Tuning an antibody Fv against a Shewanella SpoIIAA family protein

This site on a SpoIIAA family protein from Shewanella poses a mixed chemical problem. A binder has to cover greasy side chains around the N-terminal strand while compensating the neighbouring backbone and polar groups for the water they lose. Every structure and outcome below is a prediction model's view of the interface, not a lab result.

Target sequence: MITLTPQGNTLSVAGRLDAAVVKQLWPEVATLVPADTSCLDLRQLSYSDSAGVAFLLELWQRAHSRGQSITLMSPSPQLGKLIALYDLEAFFVEEA

Starting Fv: VH: QITLKESGPTLVKPTQTLTLTCTFSGFSLSNLYVQASWIRQPPGKALEWLASILLEHLKNYNPSLKSRLTVTKDTSKNQVVLTMTNMDPVDTATYYCARPEGSTFDYWGQGTLVTVSS VL: DIQMTQSPSSLSTSVGDRVTITCRASQDISSYLAWYQQKPGKAPKLLIYDASSLQSGVASRFSGSGSGTDFTFTISSLQPEDVATYFCQQYYGDPLTFGQGTKLEIK

Numbering is sequential along each chain. Each mutant is built on and compared with the parent, meaning the best design so far.

Heavy-chain P100E + light-chain Y92Q gives a steep decline in predicted affinity. In the parent, heavy-chain Pro100 grazes target Thr3, while light-chain Tyr92 rests on target Ser46 and hydrogen-bonds through its backbone to Ser46 and Arg16. The mutant cannot be placed reliably, so contacts cannot explain the loss or assign it to either mutation.

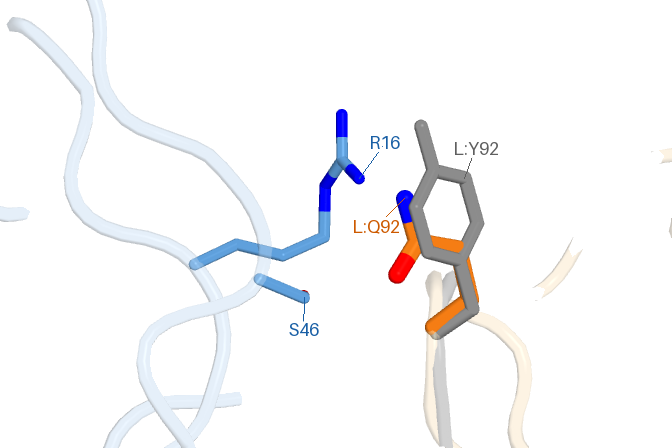
Light-chain Y92Q overlaid on the parent's pose, with the old side chain gray, the new one orange and target Arg16 and Ser46 blue. The close-ups each come from a single predicted structure, whose polar contacts are dashed; the text follows the consensus of the predictions, so the two can differ.

The calculations indicate that heavy-chain G102F + light-chain D50G is about neutral for binding. Heavy-chain Phe102 trades glycine's backbone hydrogen bond to target Thr3 for packing against Thr5 and Ser12. Light-chain Asp50 gives up its hydrogen bond to target Gln44, and light-chain Tyr91 forms one instead. Gains and losses may cancel, and the parent stays.

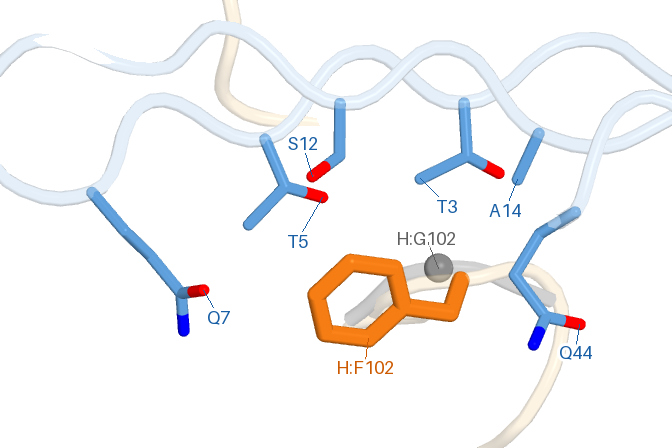
Heavy-chain G102F with target Thr3, Thr5 and Ser12.

With heavy-chain P100L + S103M installed, the Fv is predicted to be a superior binder. Both original CDR-H3 residues only skim the target. Leu100 now lies against target Met1 and Thr3, and Met103 covers those residues plus Ala14 and Gly15. Heavy-chain Trp49 also meets target Met1. The added hydrophobic burial probably outweighs the losses, which include a hydrogen bond from heavy-chain Gln35 to target Thr3. The pair is carried forward together.

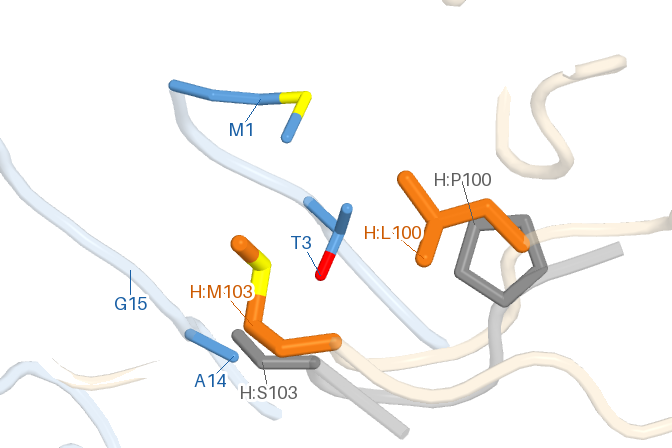
Heavy-chain P100L + S103M with target Met1, Thr3, Ala14 and Gly15.

Light-chain D94Q is modelled as a worse binder. In this CDR-L3 position, both aspartate and glutamine touch target Met1 and hydrogen-bond to its backbone, so the contacts do not explain the drop. Perhaps a negative charge suits the target's N-terminal amino group.

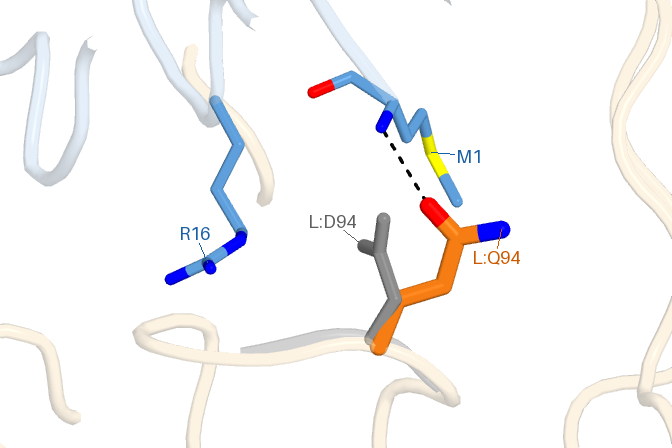
Light-chain D94Q with target Met1 and Arg16.

Heavy-chain L32R brings a large improvement in predicted affinity. The CDR-H1 leucine hardly reaches target Glu28 and Thr31. Arginine forms a salt bridge with Glu28, packs against Thr31 and hydrogen-bonds to its side chain and backbone. A long, cationic donor seems well matched to this patch, even though heavy-chain His57 loses a hydrogen bond to target Glu28. This mutant becomes the parent.

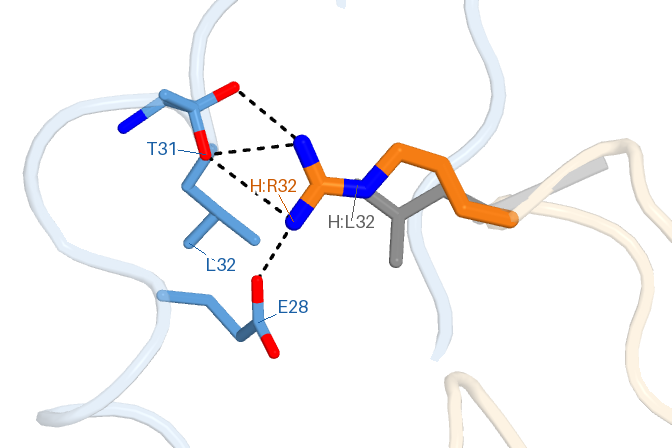
Heavy-chain L32R with target Glu28, Thr31 and Leu32.

Heavy-chain H57F strongly disfavors complex formation in the calculations. His57, in CDR-H2, hydrogen-bonds to the backbone of target Gln24 and touches Glu28. Phenylalanine lies against Gln24, Leu25 and Glu28 but cannot make that bond, and heavy-chain Leu55 loses contact with target Glu28. Packing appears to be a poor substitute for polar contact on this helix.

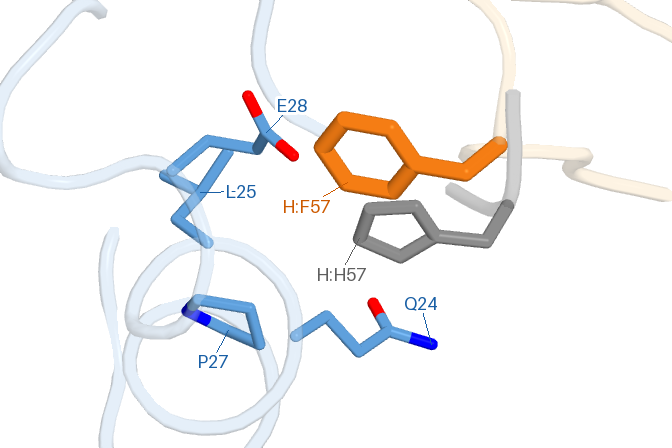
Heavy-chain H57F with target Gln24, Leu25, Pro27 and Glu28.

With heavy-chain M103V, the Fv is expected to be an inferior binder. Valine keeps target Ala14 and picks up Gln44, but loses Met1, Thr3 and Gly15. The short, branched side chain probably lacks methionine's reach across this surface.

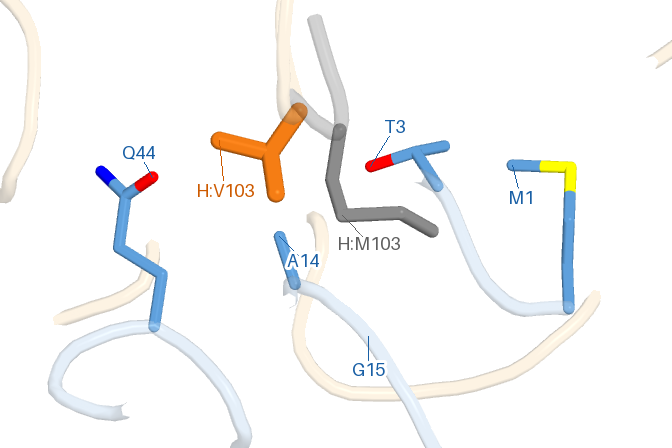
Heavy-chain M103V with target Met1, Thr3, Ala14, Gly15 and Gln44.

Heavy-chain Y33R + H57R is a far worse binder by prediction. Tyr33, in CDR-H1, sits against target Leu4, Pro6, Leu11 and Pro34. Arginine keeps only Pro6 of these, although it touches target Leu32 and preserves the hydrogen bond to that residue's backbone. Heavy-chain Arg57 contacts only target Pro27, giving up Gln24 and Glu28, and heavy-chain Arg32 loses its hydrogen bonds to target Thr31. Putting charge in a hydrophobic patch is a plausible cause, but this mutant cannot separate the two mutations.

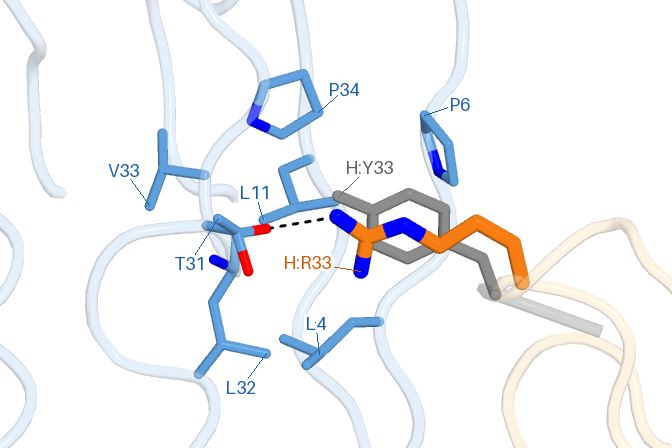
Heavy-chain Y33R with target Leu4, Pro6, Leu11, Leu32 and Pro34.

Heavy-chain S52E shows a decline in computed affinity. The CDR-H2 serine only brushes target Met1, whereas glutamate packs against it, and heavy-chain Gln35 gains contacts with target Thr3 and Leu4. These gains do not explain the result, though partly burying a carboxylate may cost more than they return.

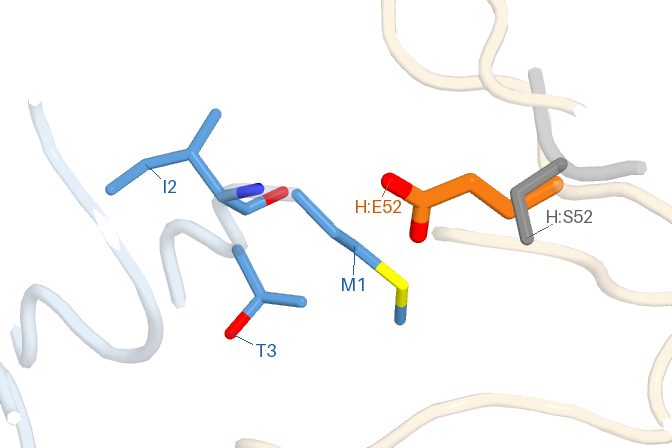
Heavy-chain S52E with target Met1, Ile2 and Thr3.

The calculations indicate that heavy-chain Q35D + light-chain Y92D strongly disfavors binding. In the parent, heavy-chain Gln35 hydrogen-bonds to the backbone of target Ile2, and light-chain Tyr92 engages target Arg16 and Ser46. Aspartate offers neither an amide donor nor a ring, but with no dependable pose for the mutant, any explanation is conjecture.

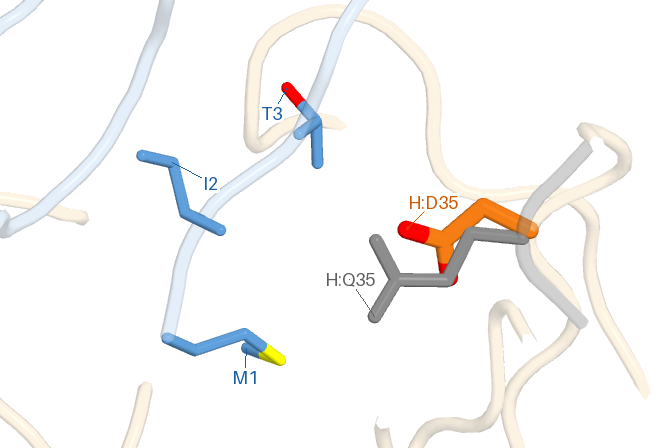
Heavy-chain Q35D overlaid on the parent's pose, with target Met1, Ile2 and Thr3.

With light-chain L96W installed, the Fv is predicted to bind far more weakly. Both side chains reach target Met1 from CDR-L3, but with tryptophan present, heavy-chain Leu100 and Met103 lose their hold on it. The bulky indole probably crowds the pocket, and a new contact between heavy-chain Leu54 and target Thr3 does not compensate.

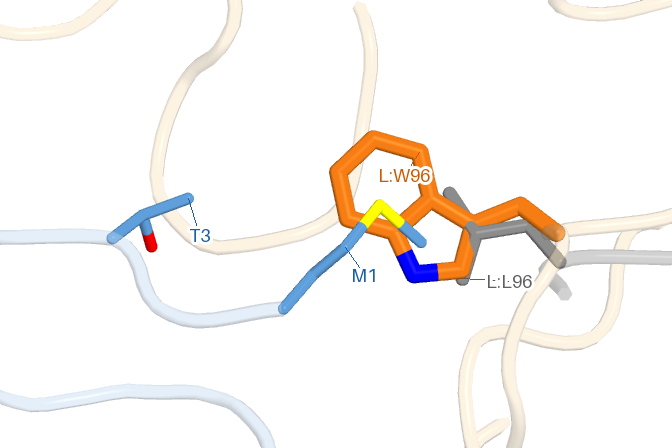
Light-chain L96W with target Met1 and Thr3.

Light-chain Y32L + D94K is modelled as a much worse binder. Tyr32, in CDR-L1, hydrogen-bonds to the backbone of target Arg43 and lies across Gln44 and Ser46, while leucine merely grazes Ser46. Light-chain Lys94 still touches target Met1 but loses the backbone hydrogen bond and reverses the charge. Either mutation, or both, could be responsible.

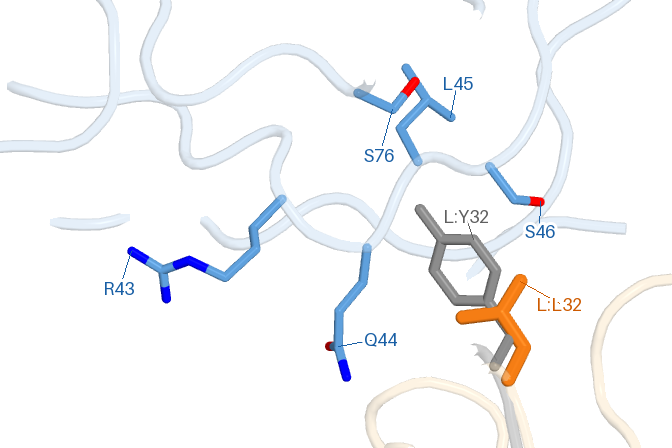
Light-chain Y32L with target Arg43, Gln44 and Ser46.

Light-chain D94M lowers predicted affinity. Methionine stays against target Met1 without bonding to its backbone, and light-chain Tyr92 loses its hydrogen bond to target Ser46. Every replacement tried for light-chain Asp94 removes the negative charge, which supports a role for the carboxylate.

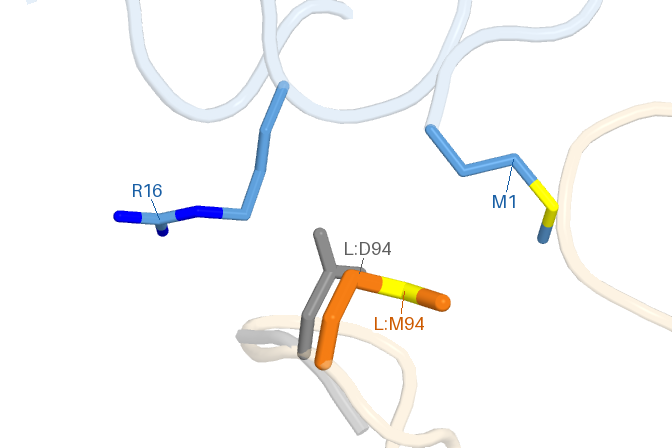
Light-chain D94M with target Met1 and Arg16.

Light-chain Y92D alone is computed to disfavor complex formation. Its backbone hydrogen bonds to target Arg16 and Ser46 survive, but packing on Ser46 disappears, and heavy-chain Leu100 slips off target Met1. The ring therefore seems to matter even where the main chain supplies the hydrogen bonds.

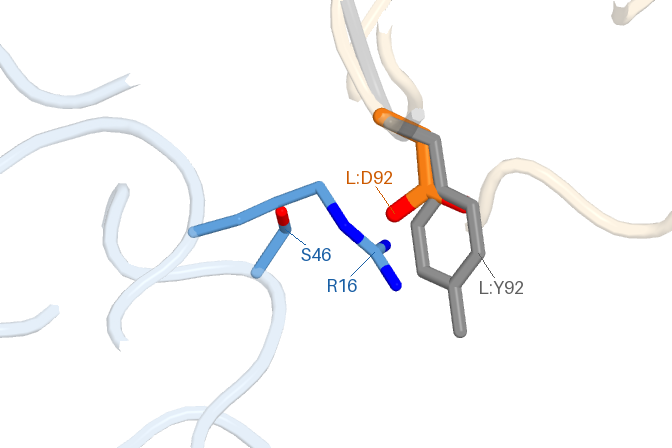
Light-chain Y92D with target Arg16 and Ser46.

With heavy-chain H57R alone, the Fv is expected to be a better binder. Arginine keeps histidine's hydrogen bond to the backbone of target Gln24, which phenylalanine lost, and adds packing on Pro27 and a salt bridge with Glu28. Elsewhere, heavy-chain Met103 reaches target Ile2 and light-chain Tyr91 bonds to target Gln44. The mutation is kept, and it points to Y33R as the damaging part of the earlier pair.

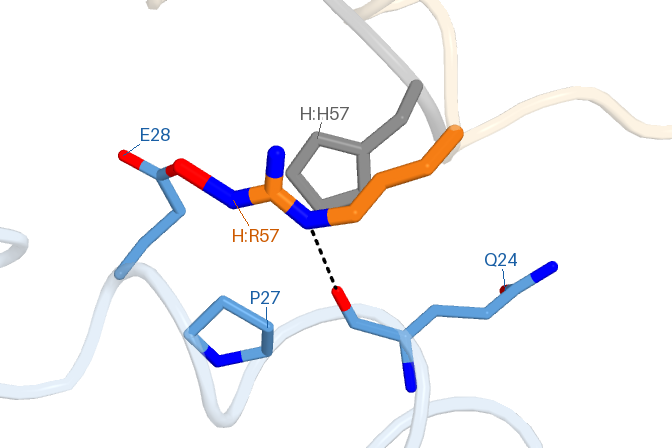
Heavy-chain H57R with target Gln24, Pro27 and Glu28.

The best design overall carries heavy-chain L32R + H57R + P100L + S103M. It has a confidently modelled interface and is predicted to bind far better than the start.

Final Fv: VH: QITLKESGPTLVKPTQTLTLTCTFSGFSLSNRYVQASWIRQPPGKALEWLASILLERLKNYNPSLKSRLTVTKDTSKNQVVLTMTNMDPVDTATYYCARLEGMTFDYWGQGTLVTVSS VL: DIQMTQSPSSLSTSVGDRVTITCRASQDISSYLAWYQQKPGKAPKLLIYDASSLQSGVASRFSGSGSGTDFTFTISSLQPEDVATYFCQQYYGDPLTFGQGTKLEIK

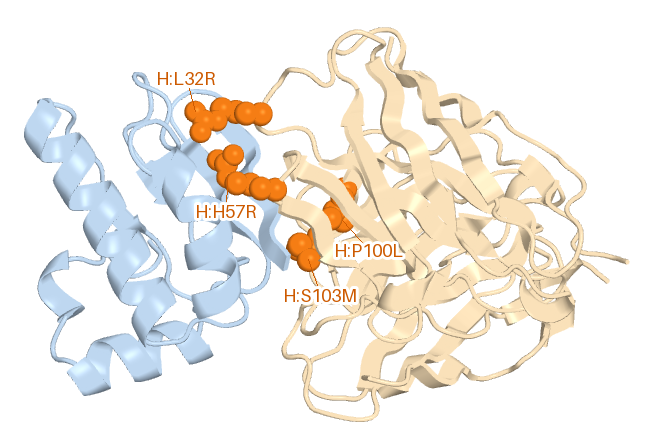
The final complex, with the target pale blue, the Fv pale orange and the side chains that differ from the start as orange spheres.

Against this target, the predictions favor arginines at heavy-chain 32 and 57, pairing with target Glu28 while donating hydrogen bonds to nearby backbone. Around target Met1 and Thr3, they favor a snug hydrophobic lining of heavy-chain Leu100 and Met103 and light-chain Leu96, with light-chain Asp94 at the target's N-terminus. They also favor keeping tyrosine at heavy-chain 33 for the hydrophobic patch and at light-chain 92 for target Ser46. Light-chain Tyr32 and heavy-chain Gln35 look useful for bonding to target backbone, though each was changed only in a pair. The changes they disfavor are charge at heavy-chain 33, an acid at heavy-chain 52, a nonpolar ring at heavy-chain 57, a short side chain at heavy-chain 103, extra bulk at light-chain 96 and loss of the acid at light-chain 94.